# Changing a nanobody against an HNH nuclease domain-containing protein

The target was an HNH nuclease domain-containing protein from Mycoplasmatota.

Target sequence: MALINQKKAMEIWEFWLGNKTEDKDFAGRRIVKSAYNVRNSVCGWNIDHLIPITKGGKTTYGNCYPINIKTNEIKADQTTWTDNNTRWQVQKIEPTEYENSDGSTSLVKTYNYIPIDQD

Starting nanobody, numbered sequentially along the chain: QVQLVESGGGLVQPGGSLRLSCAASGFTLSDYVMGWFRQDPGKEREFVAALNPSARLLAYADSVKGRFTISRDNAKNTLYLQMNNPKPEDTAVYYCARDPHGYFYFDLDSFAYWGQGTQVTVSS

Computed backbone of the complex, before any changes:
Amino acid sequence: MALINQKKAMEIWEFWLGNKTEDKDFAGRRIVKSAYNVRNSVCGWNIDHLIPITKGGKTTYGNCYPINIKTNEIKADQTTWTDNNTRWQVQKIEPTEYENSDGSTSLVKTYNYIPIDQD
Amino acid sequence: QVQLVESGGGLVQPGGSLRLSCAASGFTLSDYVMGWFRQDPGKEREFVAALNPSARLLAYADSVKGRFTISRDNAKNTLYLQMNNPKPEDTAVYYCARDPHGYFYFDLDSFAYWGQGTQVTVSS
């Protein structure tokens, strides 16, 4: 079970969103960088494990995305779910290459959110 | 205004090399997931390569792995695609694009901005 402290959460934010101070998550809900784990804010966010830890997911950059707290509550530990009339699925987009801090390269499992056609 | 301008396309021999450039203006390239796509005549655009803001996570289509390399130069705000050992099947118009959400979301309809494209022709 990995703990996502604020320092690691900021590293994950910058990994995906660079130096932006706000954005929208995949479901269109606003996220503001300074509102990490602010649960009484409409723009509060935390880290989602796309493949949940309970289903074997790991705390890696390819499996960790900043999303709005409400979006994360709706997704919970699911890998297929519905949010505001959109059916979502976790999709593996591998293999991807990751440059480690020592300059070496690893192949890593990377995931994304994809809407599924429900018609 | 956000602009992406591809260049460096042309005719290349099989087994040679070619480097495509995408000059970005109106935004900081390293704040976004950036990618290269290509399009055959009469087909939809297909994914080629992408990198995350830190440039440490790189994704490639299976058809180009080991031959193409995505990179960027932050000082020039420019994205690159190095095409080594190109094949006739790599003939296409190549586009760079900015992922609007920053999550490697490769749905072509969700990319906010595209360049005009640059033609690469690999002789048969």

Every structure and outcome here was computed, and none has been tested at the bench.

Step 1. We began with S30Y/L57S, in the binder's CDR1 and CDR2, and predicted binding suffered badly. Binder S30 had only grazed target G18, whereas L57 had nestled among target F15, W16, T96 and Y98. Serine would cover little of that largely aromatic patch, but the variant could not be placed reliably on the target, and either change might have been responsible. The starting design remained the parent.

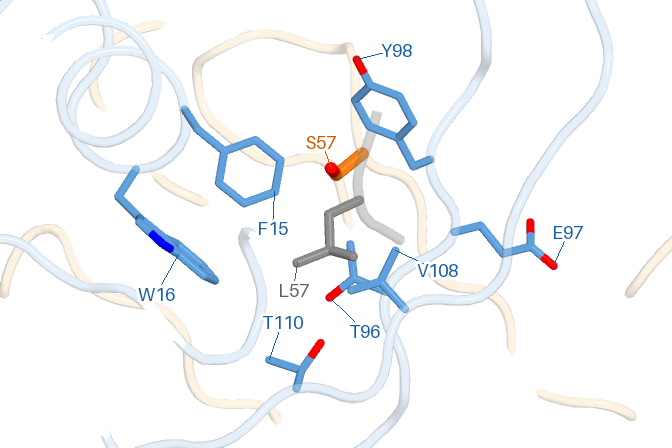
L57S beside target F15, W16, T96 and Y98, with the old side chain gray, the new one orange and target residues blue. In every panel, a dashed line is a polar contact in that particular model; a bond that most other predictions lack is treated as absent in the text.

Step 2. After R56W/L58G, both in CDR2, the modelled interface was plausibly far less stable. These positions had hydrogen-bonded, backbone to backbone, with target E99 and E97 respectively, and R56 had also leaned on and hydrogen-bonded to target Y98. No dependable pose emerged. Perhaps glycine loosened that backbone pairing, or tryptophan fitted poorly.

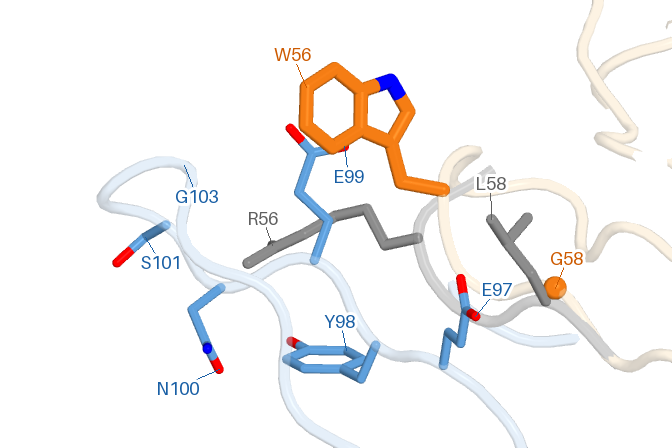
R56W/L58G laid onto the parent's pose, near target E97, Y98 and E99.

Step 3. The binder bearing P53V/H101T, in CDR2 and CDR3, was predicted to stick about as well as the parent. Proline had touched target W16 and L17, while valine kept only L17. Threonine gave up histidine's faint contacts with target L17, D23 and K24, and binder R56 lost a hydrogen bond to the target E99 backbone. These losses seemed tolerable, but the changes were not kept.

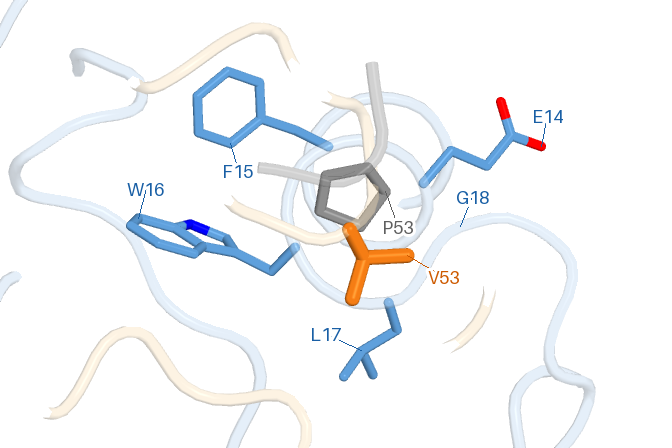
P53V beside target W16, L17 and G18.

Step 4. With S54W/G102Y, in CDR2 and CDR3, computed binding fell sharply. Binder S54 had brushed target F15, and G102 had brushed target W16 and L17. Two large rings may have crowded this surface, though there was no trustworthy structure to confirm it.

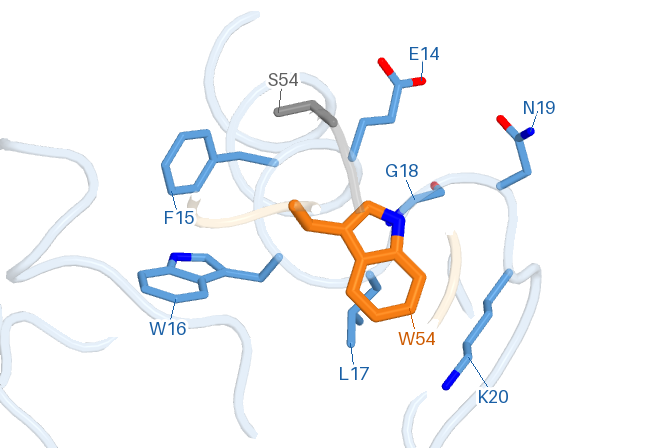
S54W along target residues E14 to K20.

Step 5. The predicted interface after N52A/G102E was plausibly much less stable. Binder N52, in CDR2, had rested on target F15 and hydrogen-bonded to its backbone. Alanine's side chain cannot make that bond, and glutamate would bring charge near the hydrophobic target W16 and L17. Either could explain why the binder found no convincing position.

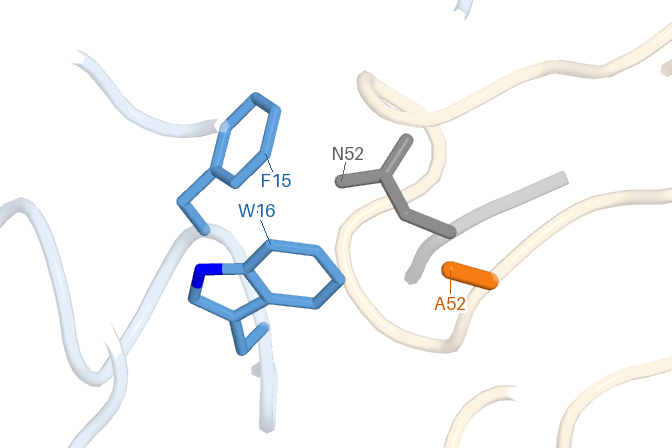
N52A beside target F15 and W16.

Step 6. The binder carrying D31L/L58Y was expected to stick far worse than the parent. D31, in CDR1, had hydrogen-bonded to the backbone of target N19 and lain against K20, a polar setting that probably suited aspartate better than leucine. Tyrosine might also have disturbed the backbone pairing with target E97. The pose was too uncertain to tell.

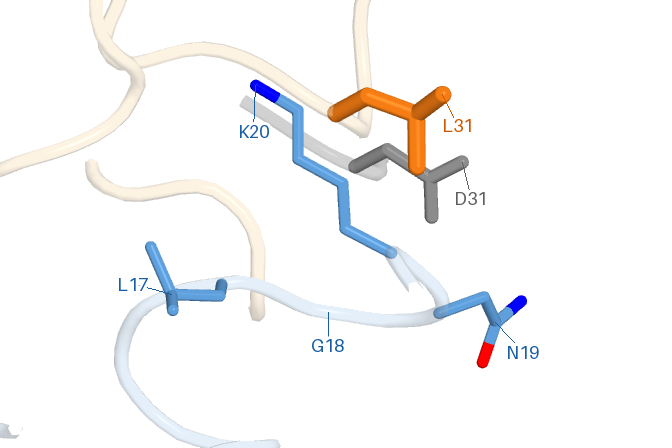
D31L near target N19 and K20.

Step 7. For R56S/F106Y, predicted binding suffered heavily. Serine was probably too short to replace arginine against target Y98, while tyrosine added a hydroxyl to a CDR3 ring that had sat on the hydrophobic target I93. With no reliable complex, neither change could be singled out.

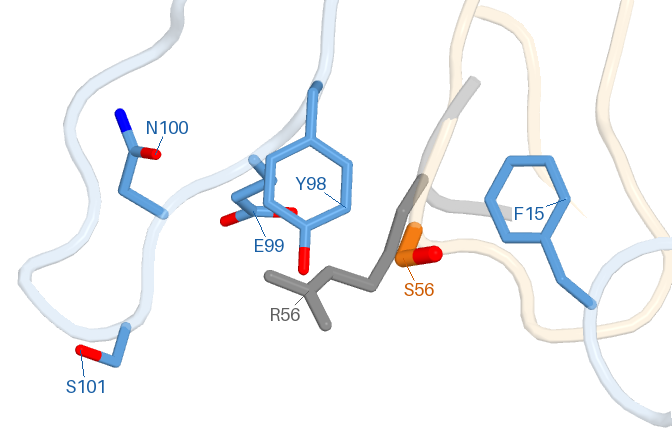
R56S near target F15, Y98 and E99.

Step 8. Following S54T/P100A, the modelled interface was plausibly far less stable, with no well-defined pose. Binder S54 had only skimmed target F15, and P100, in CDR3, had made no lasting contact. The contacts did not explain so large a loss.

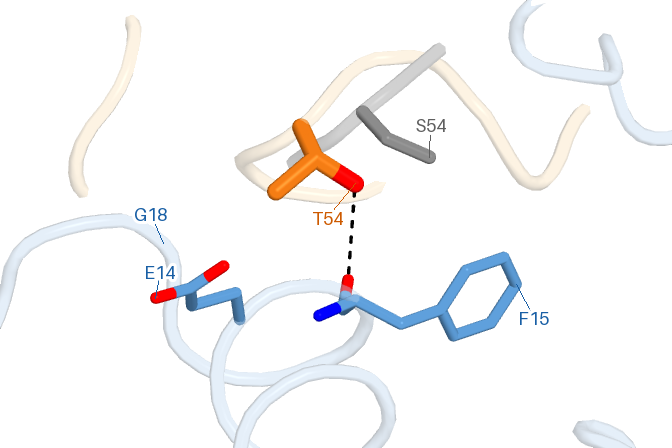
S54T beside target E14, F15 and G18.

Step 9. The binder bearing P100E/D107R, both in CDR3, was predicted to stick better than the parent. Position 100 had no consistent target contact before or after, and R107 just reached target I114, where aspartate had made no steady contact. That hardly accounted for the gain, which may have come from loop shape or charge. This variant became the parent.

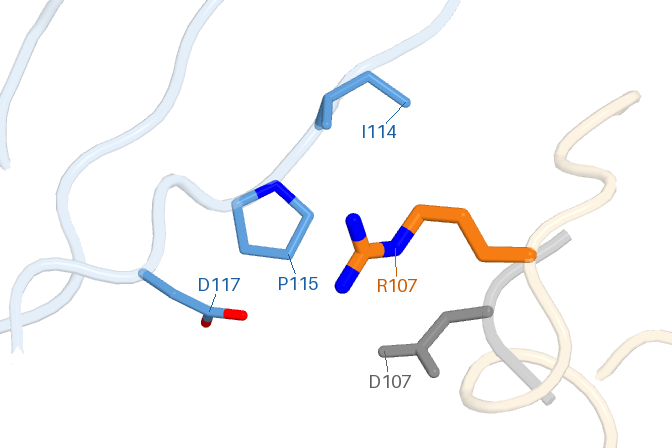
D107R near target I114, P115 and D117.

Step 10. With D31T/L57G, computed binding dropped steeply. T31 still lay against target K20, but the hydrogen bonds to N19 and K20 were gone. G57 only grazed target F15, T96 and E97, and binder R56 shifted from target Y98 to F15. Binder N52 and P53 also lost packing. Weakening both CDR1 and CDR2 contacts together may have been too costly.

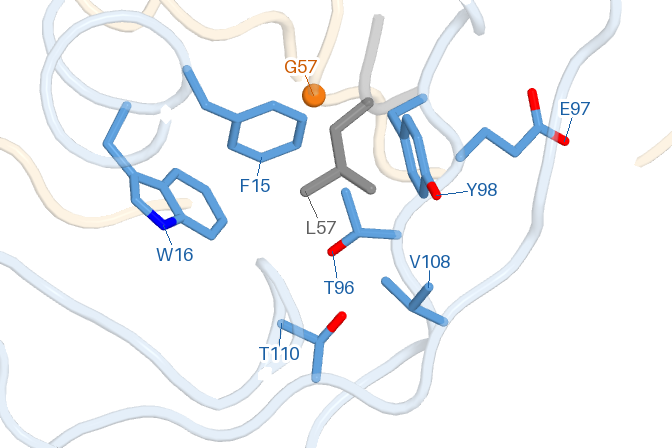
L57G among target F15, W16, T96 and Y98.

Step 11. After S54N/L58R, both in CDR2, the predicted interface was plausibly more stable. N54 sat against target F15, as serine had in this parent. R58 kept the backbone hydrogen bond with target E97 and added a salt bridge to E99, a likely contributor beside this acidic strand, although it was not tested alone. Binder Y32 replaced D31 in packing against target K20, while P53 reached target G18 and R107 reached target P115. Both changes were carried forward.

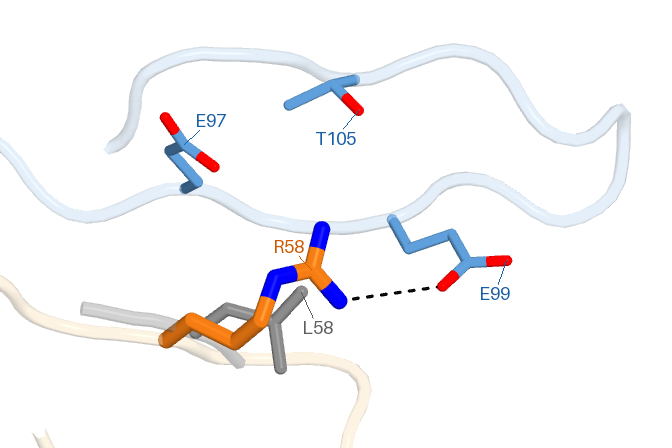
L58R beside target E97 and E99.

Step 12. The binder with Y32W/R58I was expected to hold on less well than the parent. In CDR1, tryptophan met target K20 as tyrosine had. Isoleucine preserved the backbone bond to target E97 but could not form the salt bridge with E99. That supported a role for the positive charge, though the tryptophan might have shared the blame.

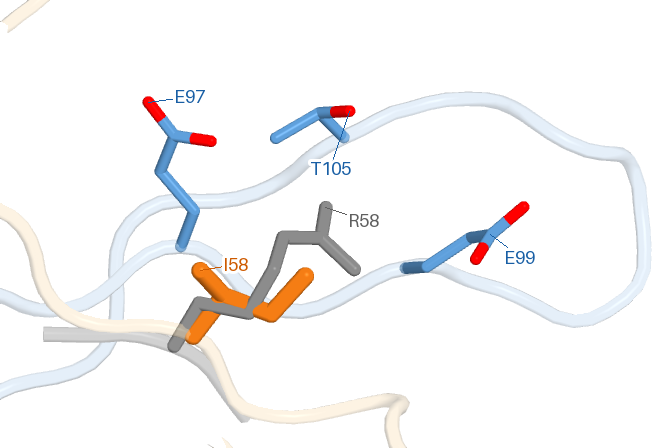
R58I beside target E97 and E99.

Step 13. As for L57G/Y103N, predicted binding was essentially unaffected. Glycine again surrendered most of leucine's packing. In CDR3, Y103 had spanned target F26, Y65, N112 and Y113, whereas asparagine engaged only N112, adding a hydrogen bond to it as binder F104 lost its own. Binder Y105 traded target P115 for I93. The contacts did not clearly explain why this was tolerated when step 10 was not, but L57 was evidently dispensable in this combination. The parent stayed.

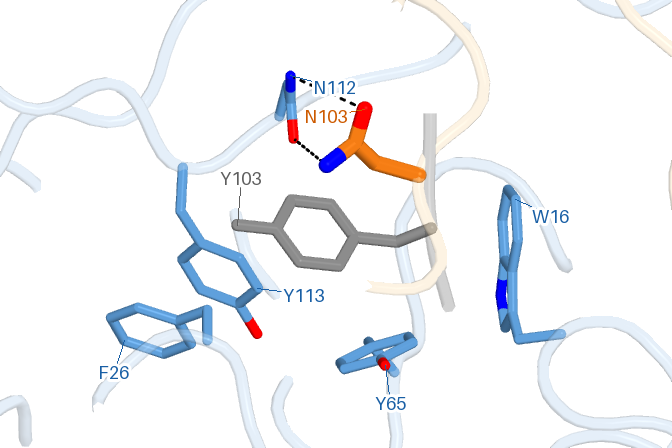
Y103N among target F26, Y65, N112 and Y113.

Step 14. The modelled interface after R56K/Y105S, in CDR2 and CDR3, was plausibly more stable. Lysine retained the packing against target Y98 and the backbone bond with E99. Y105 had lain on target I114 and P115, while serine sat against N112. Binder D31 regained its hold on target K20 and H101 met target K24, although Y103 left target F26. The smaller residue may have let the loops settle differently, but the two changes were not separated. This became the parent.

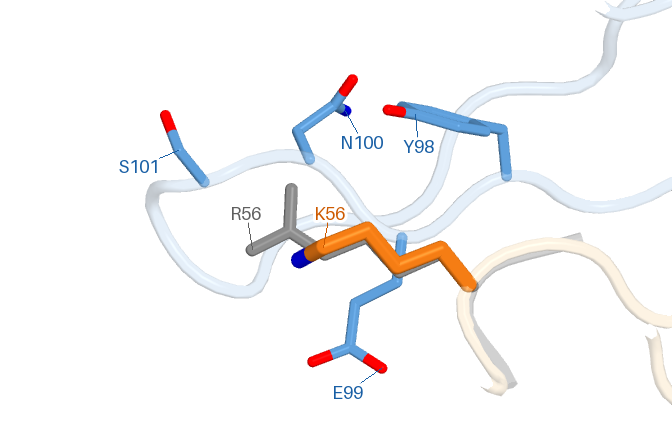
R56K beside target Y98 and E99.

Step 15. The binder bearing N52V/H101V was predicted to stick far worse than the parent. V52 touched target F15 and W16 but lacked asparagine's hydrogen bond to the F15 backbone, and V101 only brushed target K24 and F26. Binder N54 picked up a backbone bond to F15, yet V33 and P53 lost contacts nearby. Since H101 had been replaced without apparent cost in step 3, albeit in another parent, losing N52 seemed the likelier cause.

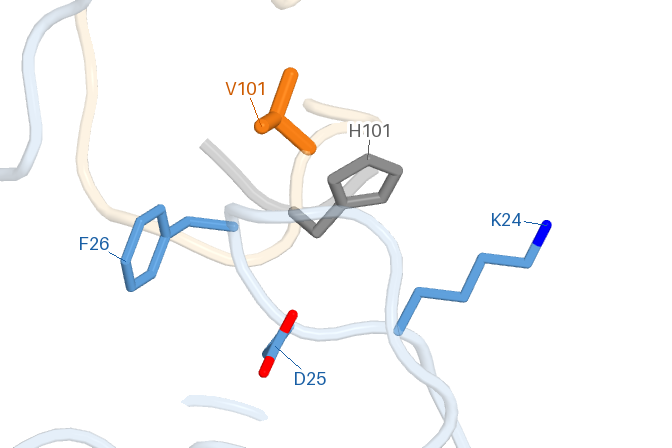
H101V near target K24, D25 and F26.

Step 16. With A55S/Y103G, computed binding suffered. Position 55, in CDR2, stayed in faint contact with target E99. Binder Y103 had fitted against target W16, Y65 and Y113 and hydrogen-bonded to the P66 backbone, whereas glycine scarcely reached that surface. Binder H101 and S105 also lost their packing, suggesting that removing the ring loosened CDR3.

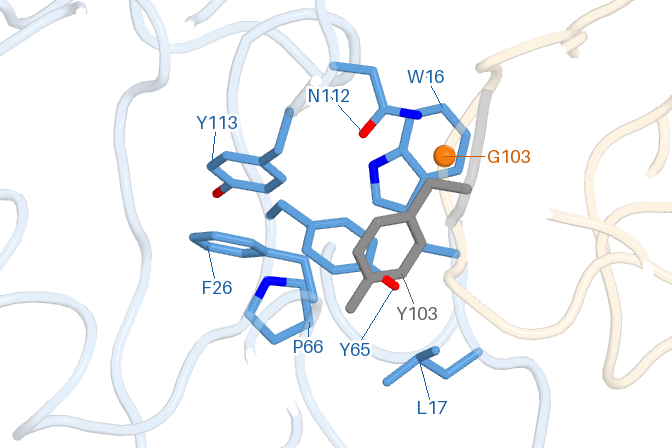
Y103G among target W16, Y65, P66 and Y113.

Step 17. After N54F/Y103M, the predicted interface was plausibly much less stable. Phenylalanine exchanged asparagine's packing against target F15 for glancing contacts from F15 to G18. Methionine kept target Y65 and Y113 but lost W16 and the bond to P66. Binder D31, V33 and P53 each lost a contact too, so the bulk at position 54 may have displaced its neighbours.

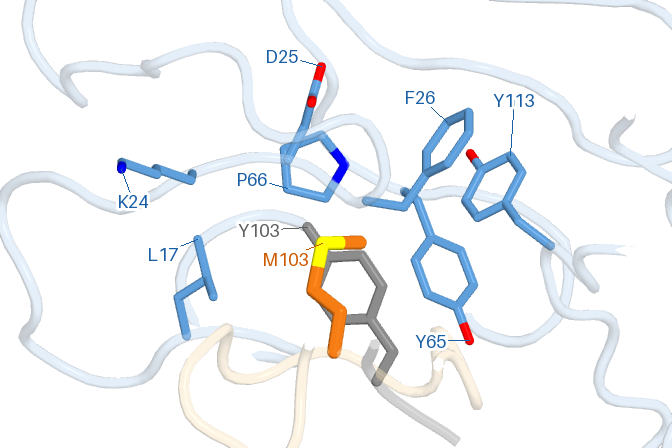
Y103M near target Y65, P66 and Y113.

The best design overall came from step 14. It carried S54N/R56K/L58R/P100E/Y105S/D107R and was predicted to bind far better than the start.

Final sequence: QVQLVESGGGLVQPGGSLRLSCAASGFTLSDYVMGWFRQDPGKEREFVAALNPNAKLRAYADSVKGRFTISRDNAKNTLYLQMNNPKPEDTAVYYCARDEHGYFSFRLDSFAYWGQGTQVTVSS

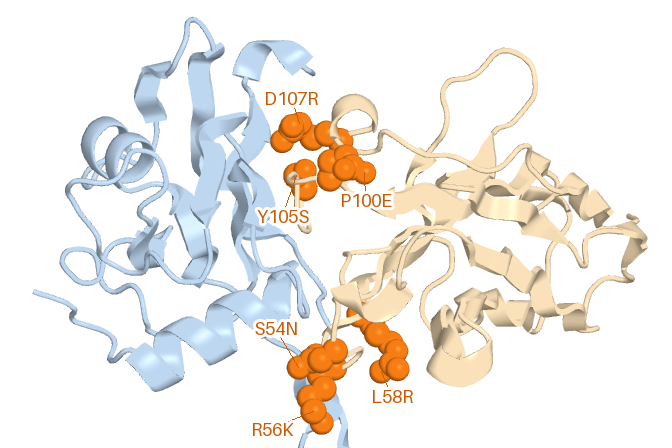
The final complex, with the target pale blue, the binder pale orange and side chains that differ from the start as orange spheres.

So what did this target want? Along its E97 to E99 strand, the predictions favored backbone pairing from binder positions 56 and 58, with long, positively charged side chains: one lying on target Y98, the other bridging to E99. Around target F15 and W16, they favored a hydrogen-bonding asparagine at 52 and serine or asparagine at 54. Proline at 53 and leucine at 57 supplied hydrophobic packing, though each was replaceable in one combination. Aspartate at 31 suited target N19 and K20.

In CDR3, the favored design set tyrosine at 103 against target W16, Y65 and Y113, although asparagine was tolerated there alongside L57G. Phenylalanines at 104 and 106 covered target W16 and I93, serine at 105 met target N112, and arginine at 107 lay against target W88 and P115.

The predictions disfavored variants with large rings at 54, tyrosine or glutamate at 102, nonpolar residues at 52, or glycine or methionine at 103, as well as those giving up the charge at 31, 56 or 58. Because every step made two changes, each of these single-position preferences remained an inference.